Client: The target is a putative plasmid stabilization system protein from Nostocales.

Target sequence: MEYHIDLKSCAERDLGKLAQAIKGAVGVVINSLKKNPRPLGVKKLYHNQDLYRVRVKDHRIIYKINDLSHEVLIVTIGPRNKVYRNI

Starting antibody Fv: VH: EVQLVESGGGLVQPGRSLKLSCLASGSLFNVKVMKWIRQAPGKGLEWVASIIIDSGSTYYADTVKGRFTISRDNARNTLYLQMTSLRSEDTALYYCAATAIGGSGRVSEFWGPGTVVTVSS VL: EIVLTQSPTTMAASPGEKVTLNCLASSSIYGITWYQQKSGASPKLWIYGFNNLASGVPNRFSGSGSGTSYSLAISSMEAEDVATYYCLHVDSSSGYTFGAGTKLELK

This is the structural model for those sequences.
């Protein structure tokens, strides 16, 4: 089953601010979550939250998975030292 | 609040066809997925098929793939399950279910009372 | 394909007892969904995601687990908790997989 990808407004802004090279790599990874929302190397953040993290170079994509509705919500995108700030 | 009512179940012979309907009413705005789930007498739950509301994409359990078709009529707020080449193993109570996500991300799921399908010679 | 094994098949508990129902996955997964079904009624979503109780579910219910081992707990059994409980795993490749259920009875 494929998942529908949606982005929070802040994640859309995060994506728009990325340098072109990293933006392309991030976009490929986000699109791949449609077929596999839990790829190899994914990390679940906090056992009491539905948050997940994948790496793209020195950046992270933070997202939620809703299996019952088949949705992935991209919450924030950014460098390792910044991306966890407001989650 | 979503209300679901299934209909179209009945007694049919093996190899025949049957079309189930599920009428949805209430606040459908947040419904993201609709599903058919079945339960054989005295048995557990088994997923049959799903339709993603936004994309219209459909998915099927391996046990029904190629024989069953899920579809939706948006104008009538009705979910369908077209069943062909029916087998005795398809005998079950068929539930319609709808999964909704509210603005806070809170999940709600609504189920109908089900419609009985009996496949017997 | 993930197989979910629920144990015990049947359990009885007295009012006030702590109850734990188990769901074992055939390989590591990231979480489980639980349904409650009372005799003669449609299933109800009970626990989803990271221990989120569905609307109307009493706070005496909780979910826990990681890897292959998951459980639903009732801190203090009540008569209204008599039901069959199903665990569910949703996978992008194989769809929805239910366990066979645990029937919880009043002792």
């Amino acid at each position: 089953m494929e998942y529908h990808i949606d982005l929070k407004s802040c994640a859309e802004r995060d994506l728009g601010k990325l340098a072109q090279a990293i933006k392309g790599a991030v976009g490929v990874v986000i699109n791949s979550l449609k077929k596999n929302p839990r790829p190899l190397g994914v990390k679940k953040l906090y056992h009491n939250q539905d948050l997940y993290r994948v790496r793209v170079k020195d950046h992270r994509i933070i997202y939620k998975i809703n299996d019952l509705s088949h949705e992935v919500l991209i919450v924030t995108i950014g460098p390792r030292n910044k991306v966890y700030r407001n989650i | 609040e979503v209300q679901l009512v299934e209909s179209g179940g009945g007694l049919v012979q093996p190899g025949r066809s049957l079309k189930l309907s599920c009428l949805a009413s209430g606040s459908l705005f947040n419904v993201k997925v609709m599903k058919w789930i079945r339960q054989a007498p005295g048995k557990g739950l088994e997923w049959v098929a799903s339709i993603i509301i936004d994309s219209g994409s459909t998915y099927y359990a391996d046990t029904v793939k190629g024989r069953f078709t899920i579809s939706r009529d948006n104008a009538r707020n009705t979910l369908y399950l077209q069943m062909t080449s029916l087998r005795s193993e398809d005998t079950a109570l068929y539930y319609c279910a709808a999964t909704a996500i509210g603005g806070s991300g809170r999940v709600s799921e609504f189920w109908g009372p089900g419609t009985v399908v009996t496949v017997s010679s | 394909e993930i197989v979910l094994t629920q144990s015990p098949t049947t359990m009885a508990a007295s009012p006030g007892e702590k109850v734990t129902l188990n769901c074992l996955a055939s390989s590591s997964i990231y979480g489980i969904t639980w349904y409650q079904q009372k005799s003669g009624a449609s299933p109800k979503l009970w626990i989803y995601g990271f221990n989120n109780l569905a609307s109307g579910v009493p706070n005496r219910f909780s979910g826990s687990g990681s890897g292959t081992s998951y459980s639903l707990a009732i801190s203090s059994m009540e008569a209204e908790d008599v039901a069959t409980y199903y665990c569910l795993h949703v996978d992008s490749s194989s769809g929805y997989t239910f366990g066979a259920g645990t029937k919880l009875e009043l002792k």

Consultant: The structures and outcomes discussed here are computed by a prediction model, not measured, and real binding may differ.

Client: Numbering each chain sequentially, the first mutant is heavy-chain V33->K. The valine, in CDR-H1, rests against target S69. What happens?

Consultant: It ranks lower than the starting design, which remains our template, the best design so far. No reliable binding arrangement is predicted. A long, charged lysine probably fits poorly so close to this target loop.

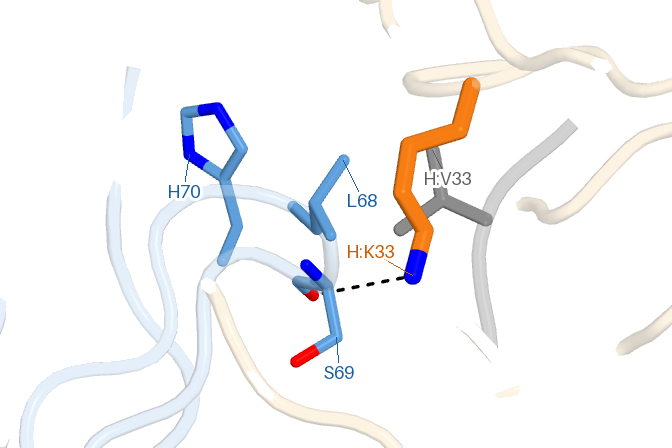
Heavy-chain V33->K near target L68, S69 and H70, with the old side chain gray, the new one orange and target residues blue. These views use one predicted model apiece and draw its polar contacts as dashes; the discussion ignores those that don't recur across predictions.

Client: What about light-chain G95->W? This CDR-L3 glycine only grazes target M1.

Consultant: The ranking is about the same, so the template keeps glycine. Tryptophan also just brushes M1, suggesting that its bulk is accommodated without adding a useful contact.

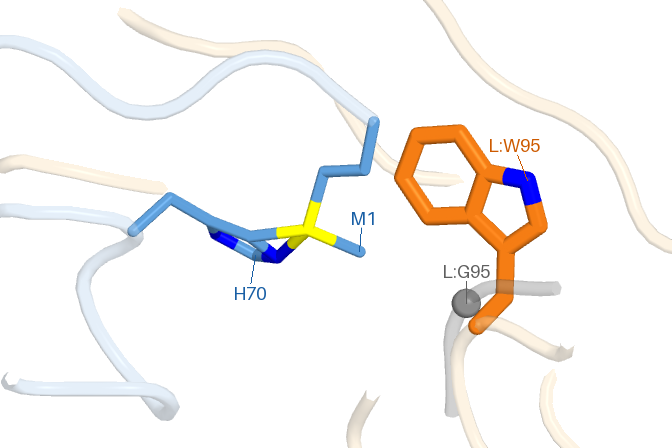
Light-chain G95->W with target M1 and H70.

Client: In CDR-H2, take heavy-chain I52->Y with Y59->F. The isoleucine touches target H70, while the tyrosine lies against target M1 and E2 and hydrogen-bonds to the E2 backbone.

Consultant: The pair ranks lower, and the antibody's placement becomes uncertain. Phenylalanine lacks the hydroxyl for that hydrogen bond, and a new tyrosine may crowd H70. Either replacement could be responsible.

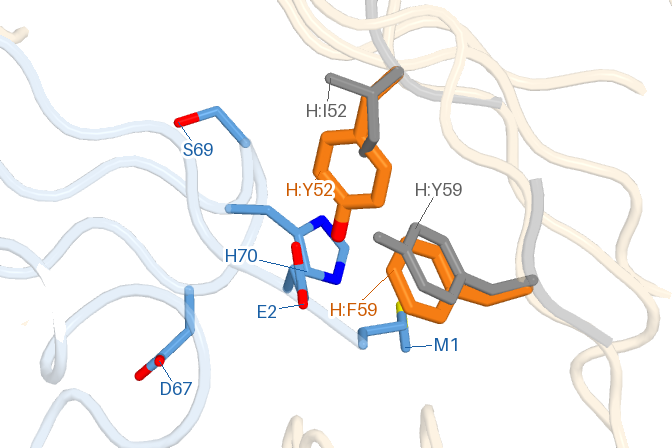
Heavy-chain I52->Y and Y59->F, overlaid on the template's pose, with target M1, E2 and H70.

Client: And heavy-chain I52->V alone, at that same contact with target H70?

Consultant: This mutant ranks higher and becomes the template. Valine still meets H70, while heavy-chain W47 loses its contact with target M1. Being one carbon smaller may let valine settle more comfortably against the histidine ring, though the contacts alone don't explain the gain.

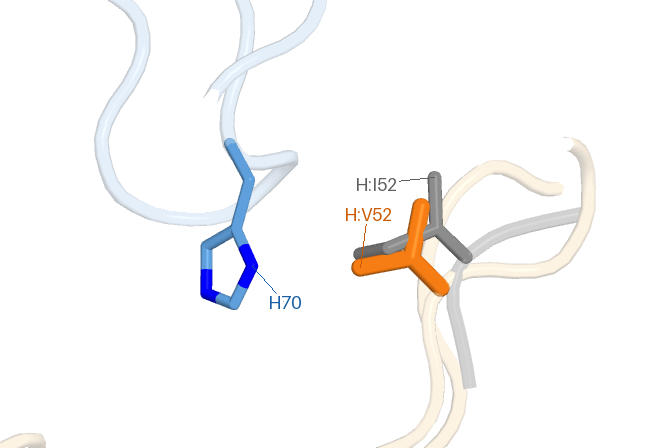
Heavy-chain I52->V beside target H70.

Client: In CDR-H3, heavy-chain T99 touches target L68 and S69, and heavy-chain I101 touches S69. How do T99->L and I101->V fare together?

Consultant: They rank about level with the template and are not kept. The antibody sits differently, with L99 against target S69 and V101 against target E2, H4 and H70. The new contacts may simply offset those given up, so a similar rank need not mean a similar interface.

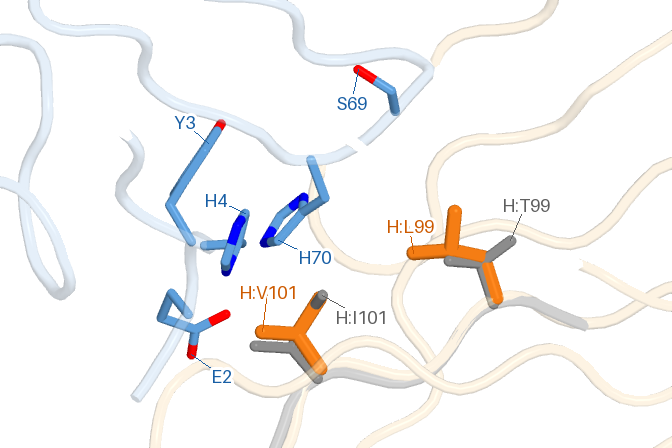
Heavy-chain T99->L and I101->V, with the template overlaid on the new pose, near target E2, H4, S69 and H70.

Client: Next is heavy-chain K32->I with G102->R. The lysine contacts target S69 and forms a salt bridge with target E71; the glycine has no steady partner.

Consultant: That ranks far lower, with no dependable pose. Isoleucine cannot pair with the glutamate's negative charge, which is a plausible cause, but putting a bulky arginine into CDR-H3 could also contribute.

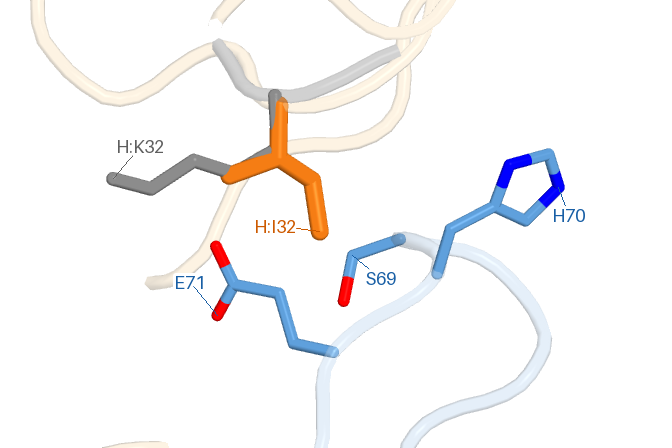
Heavy-chain K32->I, overlaid on the template's pose, with target S69, H70 and E71.

Client: What of heavy-chain V52->L with light-chain Y30->R? The valine meets target H70. The CDR-L1 tyrosine lies against target R38, V42 and Y52, and its backbone hydrogen-bonds to target K44.

Consultant: The mutant ranks far lower, and the model cannot place it with confidence. Arginine would trade an aromatic surface for a positive charge beside the already positive R38 and K44. Leucine's different shape may matter too; the two effects aren't separated.

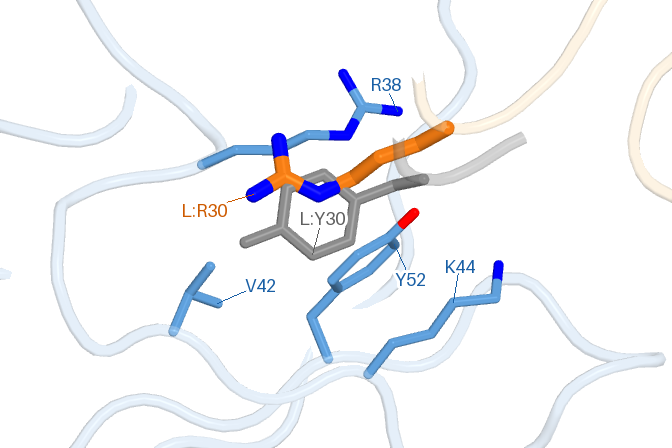
Light-chain Y30->R among target R38, V42, K44 and Y52.

Client: Light-chain Y96, in CDR-L3, touches target M1 and H70 and hydrogen-bonds to the latter. How does Y96->H do?

Consultant: It ranks far lower, without a well-defined complex. Histidine is aromatic and can form hydrogen bonds, but it is shorter and probably cannot span both partners as tyrosine does.

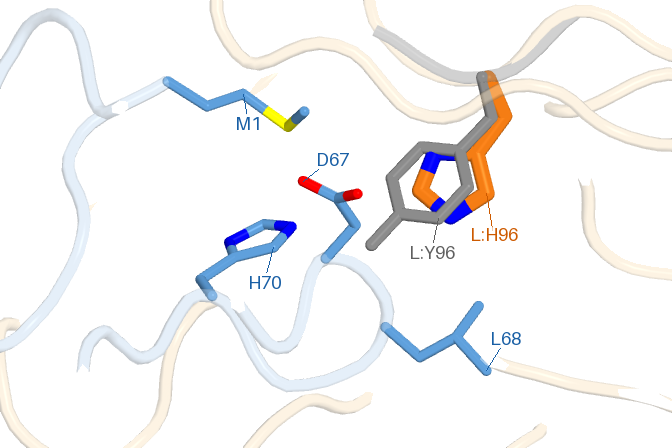
Light-chain Y96->H, overlaid on the template's pose, with target M1, D67, L68 and H70.

Client: Heavy-chain V33 contacts both target S69 and H70 in the current template. What does V33->Q do?

Consultant: It ranks lower and leaves the pose unresolved. Glutamine is neutral, so lysine's charge is unlikely to be the whole problem at this position. Extra length or polarity may be enough.

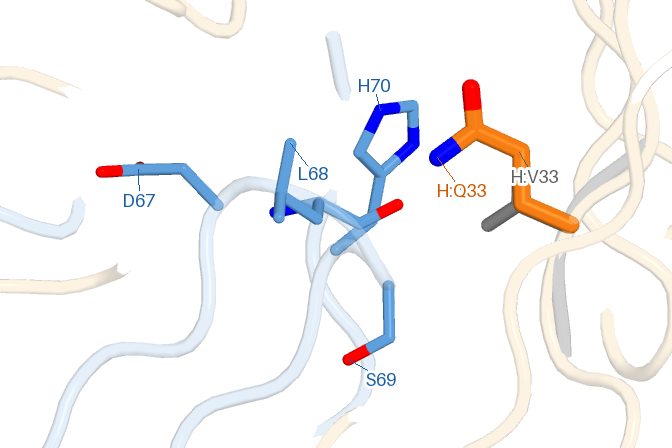
Heavy-chain V33->Q, overlaid on the template's pose, beside target D67 through H70.

Client: Consider heavy-chain S50->K with light-chain F50->E. The serine skims target H70. The CDR-L2 phenylalanine rests on target H47 and N48, and its backbone hydrogen-bonds to target D50.

Consultant: Together they rank far lower, and no trustworthy arrangement emerges. Glutamate removes an aromatic contact and brings negative charge near target D50, while lysine may be too long for the space by H70. Neither can be singled out.

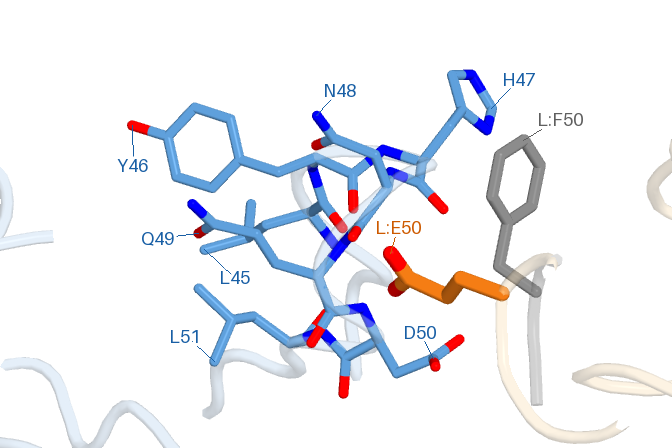
Light-chain F50->E, overlaid on the template's pose, along target L45 through L51.

Client: How about heavy-chain V33->D, replacing the valine against target S69 and H70?

Consultant: This one ranks far lower, with no settled pose. Aspartate is close to valine in size, so length alone seems an insufficient explanation. All three replacements here are polar, suggesting that the site favors a nonpolar side chain that is easily shielded from water.

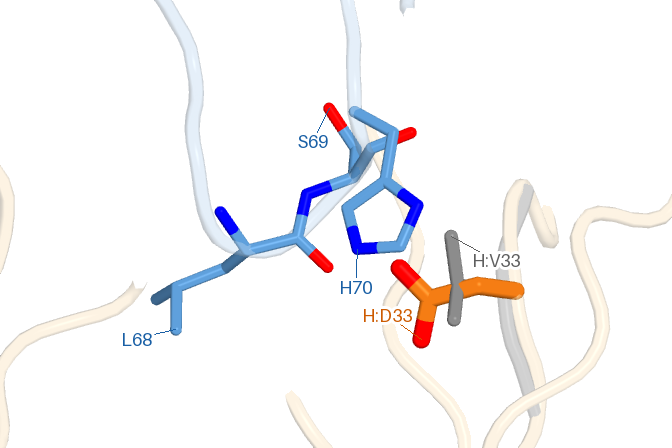
Heavy-chain V33->D, overlaid on the template's pose, with target L68, S69 and H70.

Client: And light-chain G95->V, where glycine makes only glancing contact with target M1?

Consultant: It ranks far lower, and its placement is unreliable. The contacts don't explain this, and size alone cannot, since tryptophan is tolerated. Perhaps valine's branching next to the backbone disturbs the shape of CDR-L3.

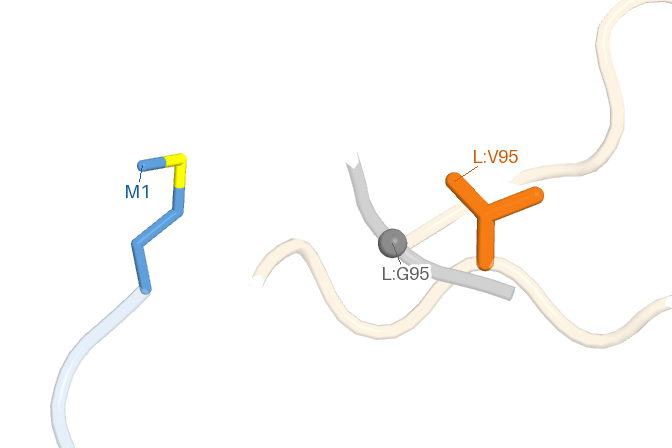
Light-chain G95->V near target M1.

Client: Now take heavy-chain I101->V with light-chain V90->I. The old isoleucine touches target S69, and the old valine, in CDR-L3, touches target D67.

Consultant: The mutant ranks higher, and both replacements enter the template. Light-chain I90 reaches target L68 as well as D67, while heavy-chain V101 only brushes target N66, S69 and E71. Light-chain Y48 gains a contact with L68, and light-chain Y96 stops packing against target H70 but keeps its hydrogen bond. Fuller nonpolar enclosure of L68 is a plausible reason, although neither replacement is tested alone.

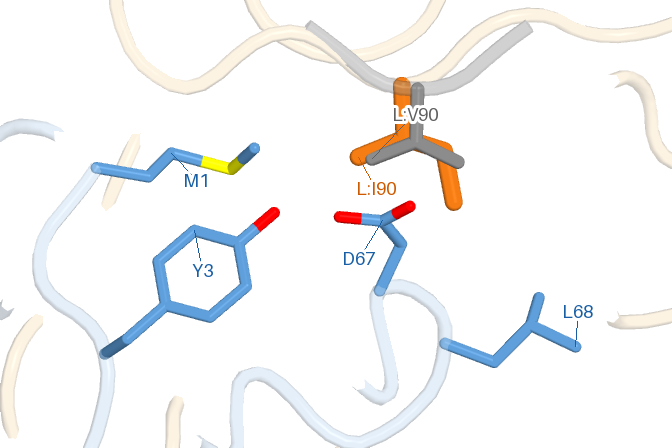
Light-chain V90->I with target M1, Y3, D67 and L68.

Client: What happens with light-chain Y48->F, at the framework tyrosine that now touches target L68?

Consultant: It ranks far lower. The antibody adopts a different pose, with the phenylalanine against target H4. Only a hydroxyl is removed, so that group may help maintain the template's arrangement, but no hydrogen bond from it to the target is predicted, and the cause is unclear.

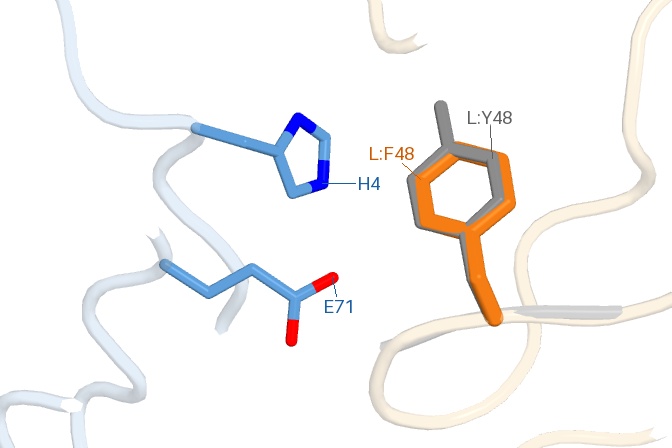
Light-chain Y48->F, with the template overlaid on the new pose, near target H4 and E71.

Client: And light-chain Y96->S? Here the tyrosine lies against target M1 and hydrogen-bonds to target H70.

Consultant: Serine ranks far lower and yields no convincing complex. It offers a hydroxyl without the ring that carries it outward. Taken with the histidine result, this suggests that tyrosine's full reach and surface matter.

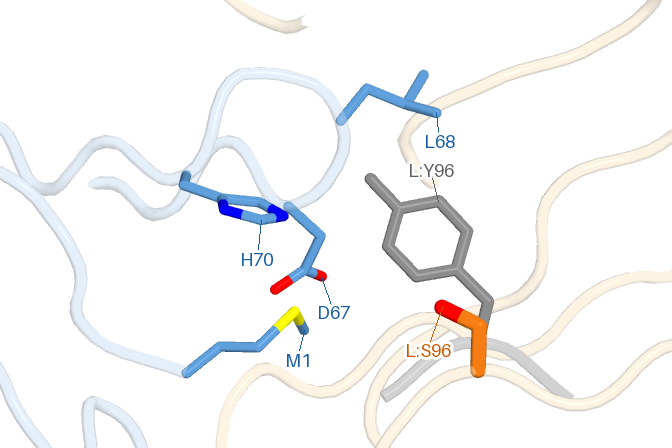
Light-chain Y96->S, overlaid on the template's pose, with target M1, D67, L68 and H70.

Client: Light-chain G31, in CDR-L1, has no consistent contact with the target. What does G31->D do?

Consultant: It ranks far higher and becomes the template. The aspartate lies close to target D50 and D67, which share its charge, and light-chain F50 loses its contact with target N48, so the contacts don't account for the gain. Aspartate might restrain a flexible loop or benefit from the positive target R38 and K44 in that area, but both ideas are conjecture.

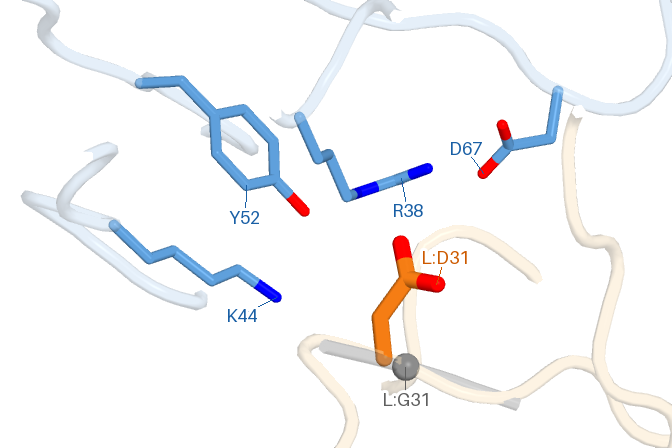
Light-chain G31->D with target R38, K44, Y52 and D67.

Client: What about light-chain G49->K? This CDR-L2 glycine lightly contacts target D50.

Consultant: It ranks far lower, with no clear pose, so glycine stays. Although lysine could in principle pair with D50, there may be no room for its side chain, or the loop may need glycine's backbone freedom.

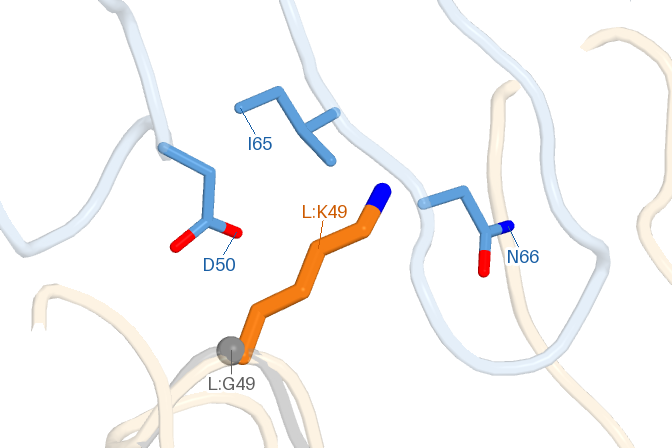
Light-chain G49->K, overlaid on the template's pose, with target D50, I65 and N66.

Client: Which design comes out best overall?

Consultant: The one carrying heavy-chain I52->V and I101->V with light-chain G31->D and V90->I. It ranks far higher than the start, and its interface is predicted with confidence.

Final sequence: VH: EVQLVESGGGLVQPGRSLKLSCLASGSLFNVKVMKWIRQAPGKGLEWVASIVIDSGSTYYADTVKGRFTISRDNARNTLYLQMTSLRSEDTALYYCAATAVGGSGRVSEFWGPGTVVTVSS VL: EIVLTQSPTTMAASPGEKVTLNCLASSSIYDITWYQQKSGASPKLWIYGFNNLASGVPNRFSGSGSGTSYSLAISSMEAEDVATYYCLHIDSSSGYTFGAGTKLELK

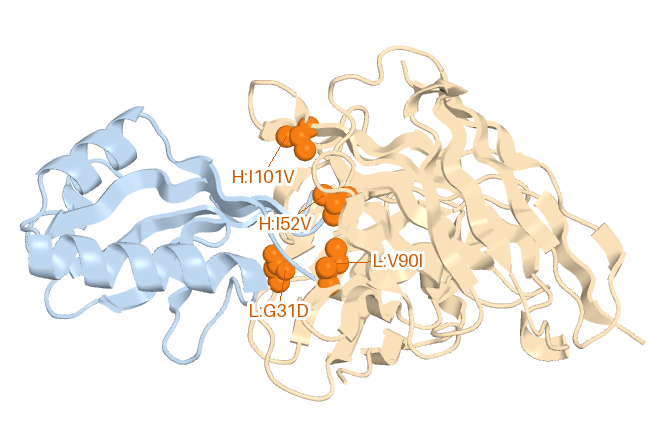
The whole final complex, with the target pale blue, the antibody pale orange and side chains that differ from the start as orange spheres.

Client: So what does this target want from a binder?

Consultant: The predictions favor a close, largely nonpolar fit around target D67 through H70. Target L68 is surrounded by heavy-chain T99 and V107 and light-chain L45, Y48 and I90. Compact valines at heavy-chain 33 and 52 meet target H70, and the positive heavy-chain K32 pairs with the neighboring target E71.

At the target's N-terminus, they favor tyrosines at heavy-chain 59 and light-chain 96 against M1, with heavy-chain Y59 and light-chain S92 hydrogen-bonding to the target backbone. The aromatic light-chain Y30 covers target R38, V42, K44 and Y52, and light-chain N52 hydrogen-bonds to target D50. Aspartate is strongly preferred to glycine at light-chain 31, for reasons that remain uncertain.

The predictions argue against polar or charged residues at heavy-chain 33 and, in the light chain, against shortening Y96, removing the Y48 hydroxyl, or placing valine at 95 or lysine at 49. Keeping heavy-chain K32 and Y59 and light-chain Y30 and F50 also looks prudent, though that evidence comes only from paired replacements. Nearby charge alone is a poor guide to what the predictions favor here, so weigh it alongside shape and available room.